Engineer: The target is 3-hydroxyacyl-[acyl-carrier-protein] dehydratase FabZ from Sulfitobacter litoralis.

Target sequence: MAETYARADLDLIKKIIPHRDPFLMIDEVIEIDGYKSGVGIKNVRADDPILAGHFPDDPVFPGVLIIEAMGQTAGLVAGLGMRAYGSDGPVGRVALMTIDKVRLKHPVYGGDRLELHLQTLRGGPGARIWTFKGEAKVGSKTVCLAEFNGMHDTSQK

Starting binder: MLSREEFMEALAEHMASILLQIVRENGALEPEEVRERLRRMLRAFRRIVANAGPDSPEMREFLRAFAEFELEIFAAVEEKREERERR

Computed backbone of the complex, before any changes:
């Protein structure tokens, strides 16, 4: 396999995961280590449509969308990892099935650079079952934690 | 391209779906009570969009109330996990 990526820009993300506006939450994924880990990036803009209610007093980025962004990062890391290290058969994608161990620790505001640190706990080429640990950070502050379980789905050819 | 109203509605429905999934999977609150509250909130959201508009004071109050419920859900999920870990 000739193509491995340490980084995925928005164009590559769109090739690997199916999410699109308004549901695509991540701008970039960096520090990709095969299928093992990666860091999704969401630059939360003050004029973000998700903040479009324009809470002038309190423009907080929804916690549930932090969780969604972590899941998309996991899907991206698994998707690229399967393409880089998998067999010649249908690559498919990892479909996230459950979300567990959720903790929302601190609010996220417009202007924050949200880092979505994803680590594969279980998974890899040929694995049917995948498990990920997610830690969302702003600077050194952990703002959200979650675990994700997914299954490799090859039904999409 | 979705209009702003279409964007907000689609996103609100998606967020509600994720929240309900989290409640069901973590056993923190009564799922049917949460489902009914989320359905009522989505109906209110649609009425506000239709009658007052997405930039209205009513919409700002709605989004604040939704954020408060979201925090209630996450607090309950964390408390339930802490109970399990103490066993």
């Amino acid at each position: 396999m000739a193509e491995t990526y340490a980084r995925a820009d928005l164009d590559l993300i769109k090739k690997i995961i199916p999410h699109r506006d308004p549901f695509l939450m991540i701008d970039e994924v960096i520090e990709i280590d095969g299928y093992k880990s990666g860091v999704g990036i969401k630059n939360v803009r003050a004029d973000d449509p998700i903040l479009a209610g324009h809470f002038p007093d309190d423009p907080v980025f929804p916690g549930v969308l932090i969780i969604e962004a972590m899941g998309q990062t996991a899907g991206l890391v698994a998707g690229l990892g399967m393409r880089a290290y998998g067999s010649d058969g249908p690559v498919g994608r990892v479909a996230l099935m459950t979300i567990d161990k959720v903790r929302l620790k601190h609010p996220v505001y417009g202007g924050d650079r949200l880092e979505l640190h994803l680590q594969t706990l279980r998974g890899g080429p040929g694995a049917r079952i995948w498990t990920f640990k997610g830690e969302a950070k702003v600077g050194s502050k952990t703002v959200c934690l979650a675990e994700f379980n997914g299954m490799h789905d090859t039904s999409q050819k | 391209m979705l209009s702003r109203e279409e964007f907000m509605e689609a996103l609100a429905e998606h967020m509600a779906s994720i929240l309900l999934q989290i409640v069901r999977e973590n056993g923190a609150l009564e799922p049917e009570e949460v489902r009914e509250r989320l359905r009522r909130m989505l109906r209110a959201f649609r009425r506000i969009v239709a009658n007052a508009g997405p930039d209205s004071p009513e919409m700002r109050e709605f989004l604040r109330a939704f954020a408060e419920f979201e925090l209630e859900i996450f607090a309950a999920v964390e408390e339930k996990r802490e109970e399990r870990e103490r066993r």

Analyst: All structures and binding changes here come from a model's predictions, not from measurements.

Engineer: The first mutant has isoleucine in place of the binder's His14, which rests against target Phe23. What happens?

Analyst: It comes out behind in the prediction. Ile14 still meets Phe23, but binder Arg81 loses a backbone hydrogen bond to target Val102. A flat ring may suit this spot better than a branched chain.

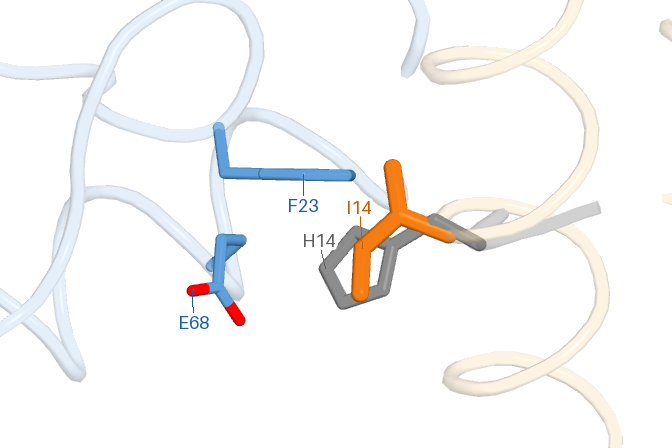
Isoleucine in place of His14 near target Phe23 and Glu68, with the old side chain gray, the new one orange and target residues blue. Dashes in these pictures mark polar contacts in a single prediction; the text goes by what most predictions agree on, which may be fewer bonds.

Engineer: What about valine in place of Leu63, which touches target Phe55 from the binder's third helix?

Analyst: Predicted binding is about the same, so the baseline stays. Val63 makes no lasting contact, suggesting that the Phe55 contact contributes little.

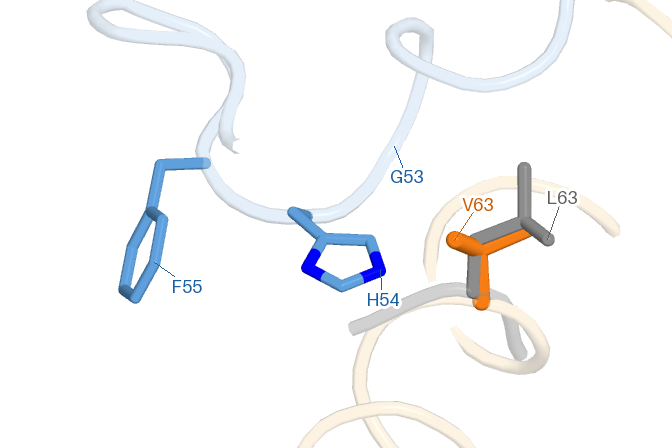
Valine in place of Leu63, with target Gly53, His54 and Phe55.

Engineer: Take valine in place of Leu19, and glutamine in place of both Glu70 and Phe74. Leu19 meets target Val64, Glu70 hydrogen-bonds to the backbone of target Gly63 and Val64, and Phe74 covers target Gly63, Ile67, Val102 and Leu104.

Analyst: This mutant is predicted to bind far worse, and the model cannot place it reliably. Losing both greasy surface and a charged hydrogen-bond acceptor could explain that, though the three effects are inseparable.

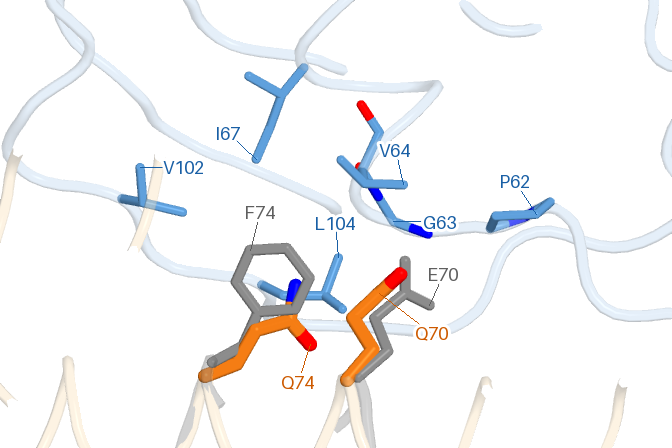
Glutamine in place of Phe74 and Glu70, laid onto the earlier design's pose, with target Pro62, Gly63, Val64, Ile67, Val102 and Leu104.

Engineer: And alanine in place of both Glu70 and Arg81? Besides bonding to target Val102, Arg81 lies along target Lys101, near the like-charged Arg103.

Analyst: The modelled interaction gets weaker. Ala70 loses touch with the target, and Ala81 only grazes Arg103. The missing backbone hydrogen bonds probably outweigh any relief from repulsion.

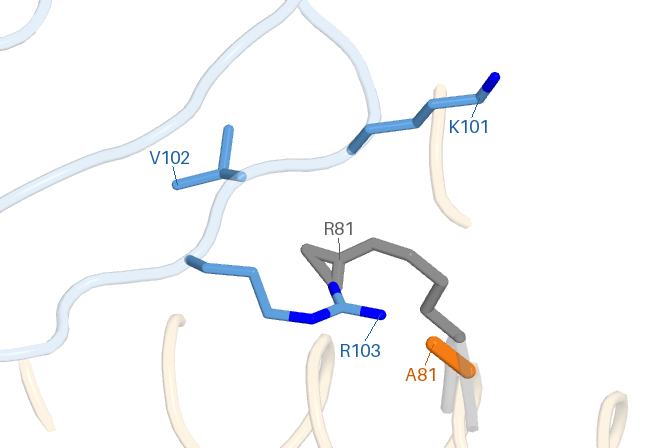
Alanine in place of Arg81, with target Lys101, Val102 and Arg103.

Engineer: How about leucine in place of Met15, with alanine in place of Leu63, the Phe55 contact? Met15 spans target Pro62, Val64 and Leu65.

Analyst: Predicted binding is weaker. Leu15 misses Pro62, Ala63 shifts to target Gly53 and His54, and binder Glu25 and Arg81 lose their backbone hydrogen bonds. Leucine's shorter reach may matter, but it is not tested alone.

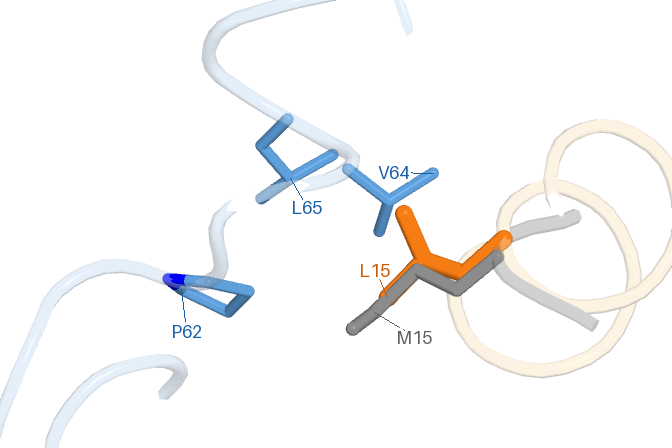
Leucine in place of Met15, with target Pro62, Val64 and Leu65.

Engineer: Suppose we have phenylalanine in place of His14, against target Phe23, and tyrosine in place of Arg81, beside target Lys101 and Arg103.

Analyst: The pair comes out ahead in the prediction and becomes the baseline. Phe14 reaches target Leu65 and Glu68 as well as Phe23. Tyr81 gives up the Val102 bond but lies against Lys101 and Arg103. Broader packing, less repulsion or both could be responsible.

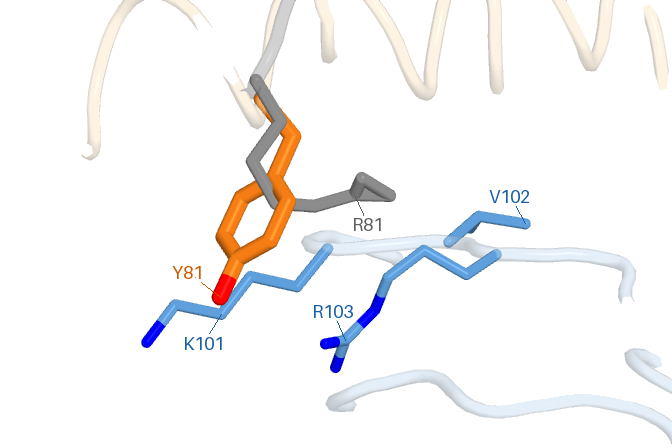
Tyrosine in place of Arg81, with target Lys101, Val102 and Arg103.

Engineer: What does leucine in place of Ile18 do? That first-helix residue touches target Val64 and Glu68.

Analyst: The modelled interaction gets stronger, so Leu18 is carried forward. It keeps only Val64, and binder Ile22 leaves target Ile99, while binder Glu78 gains a salt bridge to target Lys105. The local contacts don't explain the gain; leucine may let the helices settle differently.

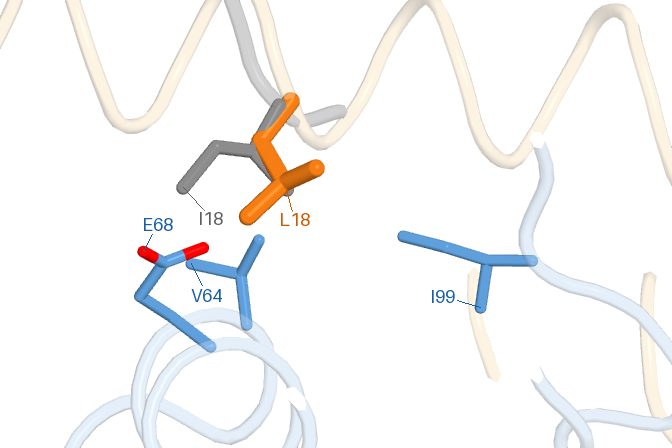
Leucine in place of Ile18, with target Val64, Glu68 and Ile99.

Engineer: Now consider arginine in place of Met15, glutamine in place of Arg64 and lysine in place of Glu78. Met15 covers the target's Pro62 patch, Arg64 pairs with target Asp57, and Glu78 meets target Arg103 and Lys105.

Analyst: Predicted binding hardly changes, and the baseline stands. Both salt bridges go, so they may be dispensable. Arg15 keeps Pro62, Val64 and Leu65, its long stem presumably standing in for methionine.

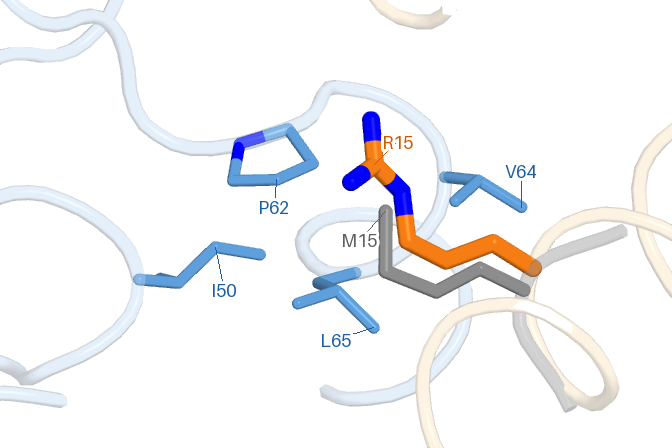
Arginine in place of Met15, with target Ile50, Pro62, Val64 and Leu65.

Engineer: What about tyrosine in place of Leu11, leucine in place of Glu25 and proline in place of Arg60? Leu11 touches target Phe23 and Ile50, Glu25 bonds to the backbone of target Ile99, and Arg60 brushes target His54 and Phe55.

Analyst: The mutant falls far behind in the prediction, with no dependable binding position. Tyrosine could crowd the site, leucine cannot form that bond, and proline may distort the third helix. Any could contribute.

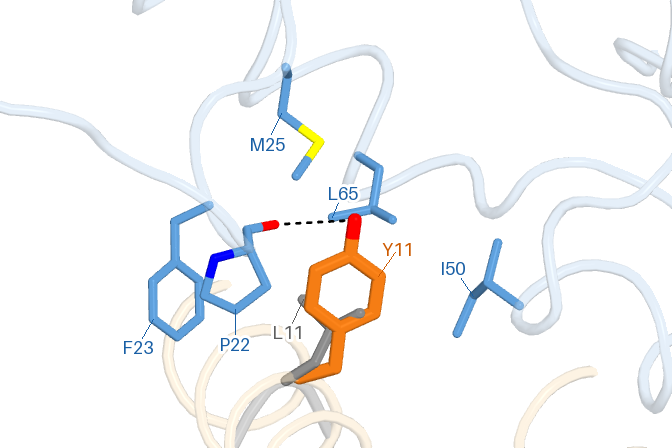
Tyrosine in place of Leu11, with target Pro22, Phe23, Met25, Ile50 and Leu65.

Engineer: And tryptophan in place of Glu78, which contacts target Arg103 and pairs with Lys105?

Analyst: It comes out level in the prediction and is not kept. Trp78 retains Arg103, but the salt bridge goes and binder Tyr81 loses its own Arg103 contact. This position seems tolerant.

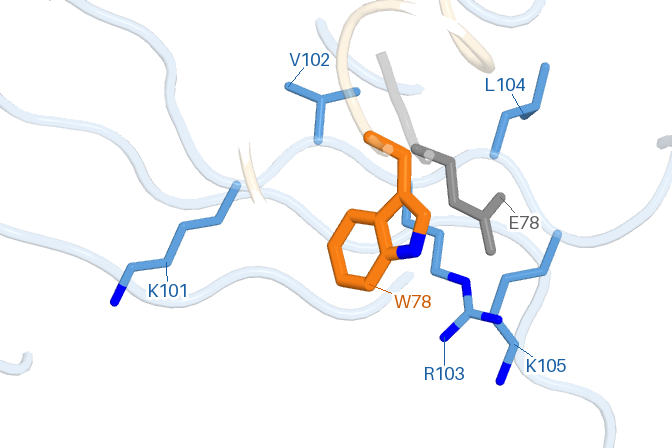
Tryptophan in place of Glu78, with target residues Lys101 through Lys105.

Engineer: Take leucine in place of Phe7, now just skimming target Pro22, and tyrosine in place of Glu70, which bonds to the target's Gly63 and Val64 backbone.

Analyst: Predicted binding is much weaker, and the binder's placement becomes uncertain. Given how little Phe7 touches, a bulky ring replacing the carboxylate is the likelier cause.

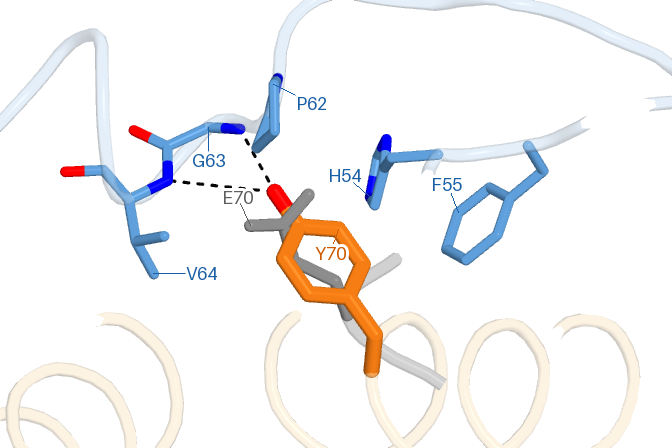
Tyrosine in place of Glu70, with target His54, Phe55, Pro62, Gly63 and Val64.

Engineer: How does isoleucine in place of Glu25 fare alone? The glutamate touches target Thr98 and bonds to the Ile99 backbone.

Analyst: The modelled interaction gets far weaker. Ile25 still touches Thr98, but the hydrogen bond disappears, as does binder Glu78's salt bridge. This target strand apparently needs a polar partner for its backbone.

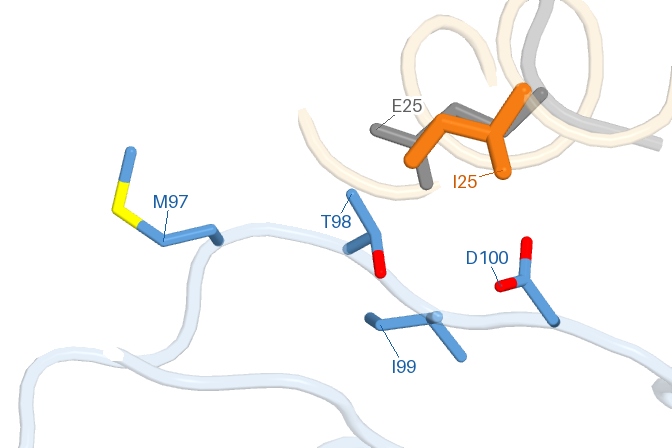
Isoleucine in place of Glu25, with target Met97, Thr98, Ile99 and Asp100.

Engineer: What about just lysine in place of Glu70, at the backbone of target Gly63 and Val64?

Analyst: It is predicted to bind far worse, with no trustworthy arrangement of the complex. Those residues begin a helix, where free backbone NH groups typically welcome a negative charge. That would fit every mutant lacking Glu70 falling behind.

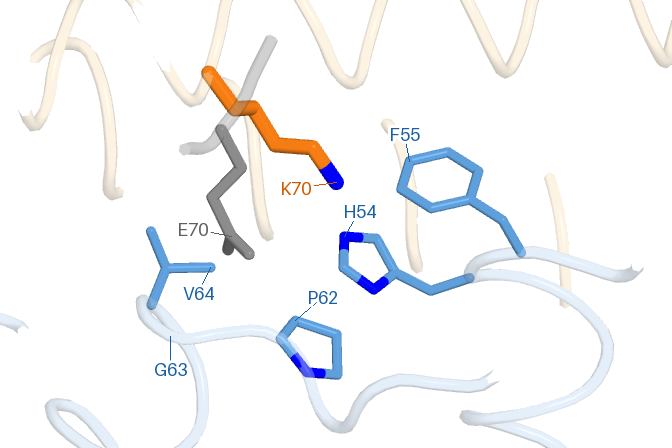
Lysine in place of Glu70, with target His54, Phe55, Pro62, Gly63 and Val64.

Engineer: Consider tyrosine in place of Met15, over target Pro62, Val64 and Leu65, with tryptophan in place of Tyr81, against target Lys101 and Arg103.

Analyst: Predicted binding drops sharply. Tyr15 keeps those neighbors, but binder Phe14 loses Leu65, Trp81 loses Arg103, and binder Glu78 switches from Lys105 to Arg103. Either larger ring might disturb the fit.

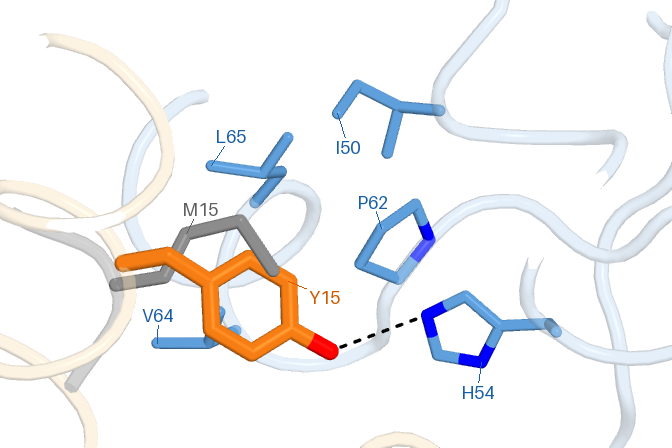
Tyrosine in place of Met15, with target Ile50, His54, Pro62, Val64 and Leu65.

Engineer: And methionine in place of Ala10, which grazes target Phe23, with glutamate in place of Leu18, against target Val64?

Analyst: That comes out behind in the prediction. Met10 reaches target Pro22 and Phe23, but Glu18 puts a charge against Val64 and near target Glu68. Repulsion plausibly outweighs the added packing.

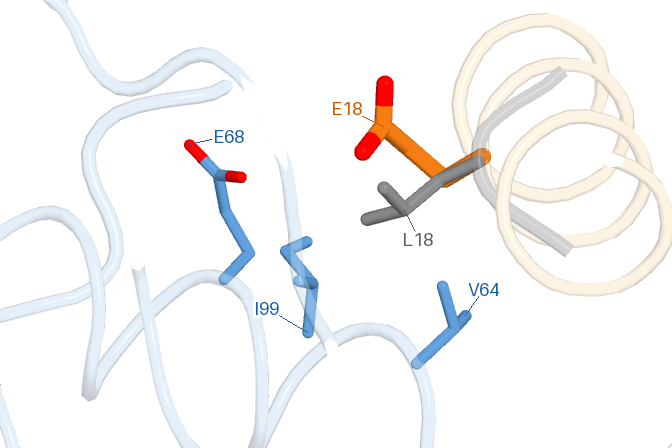
Glutamate in place of Leu18, with target Val64, Glu68 and Ile99.

Engineer: What of glutamate in place of Arg40, a second-helix residue with no regular target contact?

Analyst: The modelled interaction is essentially unchanged, so the baseline remains. Glu40 also stays clear of the target, which probably explains why its charge matters little.

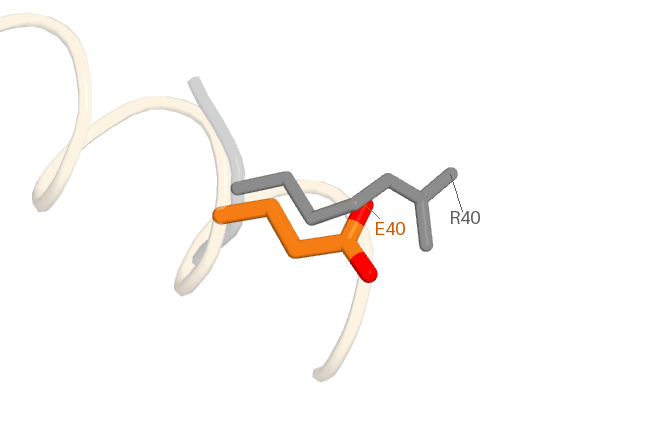
Glutamate in place of Arg40, with no target residue close enough to draw.

Engineer: Then take lysine in place of Phe7, alanine in place of Arg43 and glutamine in place of Arg47. Phe7 skims target Pro22, and neither arginine consistently reaches the target.

Analyst: This mutant is predicted to bind better, and all three substitutions are kept. Lys7 lies against Pro22 and forms a salt bridge with target Asp21, while Ala43 and Gln47 stay off the interface. The new charge pair is the likeliest reason, though it is not isolated.

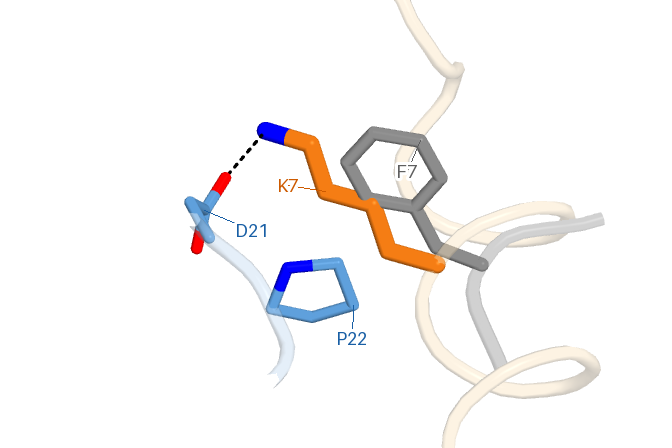
Lysine in place of Phe7, with target Asp21 and Pro22.

Engineer: Which design is best overall?

Analyst: That one, with far stronger predicted binding than the start and a confidently modelled interface. It carries Lys7, Phe14, Leu18, Ala43, Gln47 and Tyr81.

Final binder: MLSREEKMEALAEFMASLLLQIVRENGALEPEEVRERLRRMLAAFRQIVANAGPDSPEMREFLRAFAEFELEIFAAVEEKYEERERR

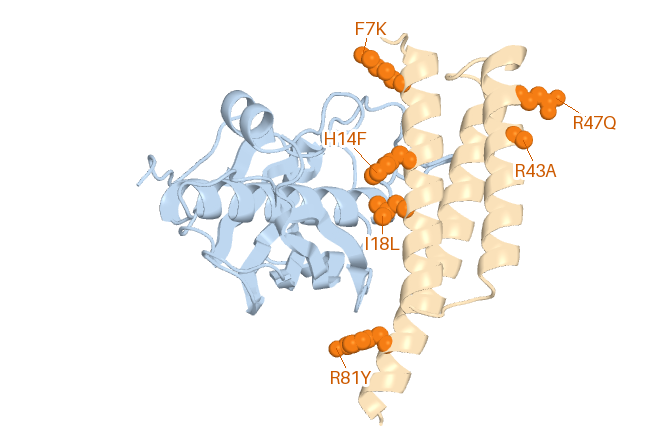
The final complex, with the target pale blue, the binder pale orange and side chains that differ from the start as orange spheres.

Engineer: So what does this target want from a binder?

Analyst: The predictions most clearly favor two glutamates that bond to target backbone: Glu70 at Gly63 and Val64, and Glu25 at Ile99. Around them, binder Leu11, Phe14, Met15, Leu18, Leu19 and Phe74 cover the largely hydrophobic surface running from target Phe23 and Ile50 through Val64 and Leu65 to Leu104. Position 15 seems to suit a long, flexible chain.

At the edges, the favored design has lysine at 7 beside target Asp21 and tyrosine at 81 against target Lys101 and Arg103. Binder positions 40, 63 and 78 appear forgiving. The predictions argue against replacing either key glutamate or putting isoleucine at 14. Less certainly, since they come with other substitutions, they disfavor an acid at 18, tyrosine at 11 or 15, and tryptophan at 81.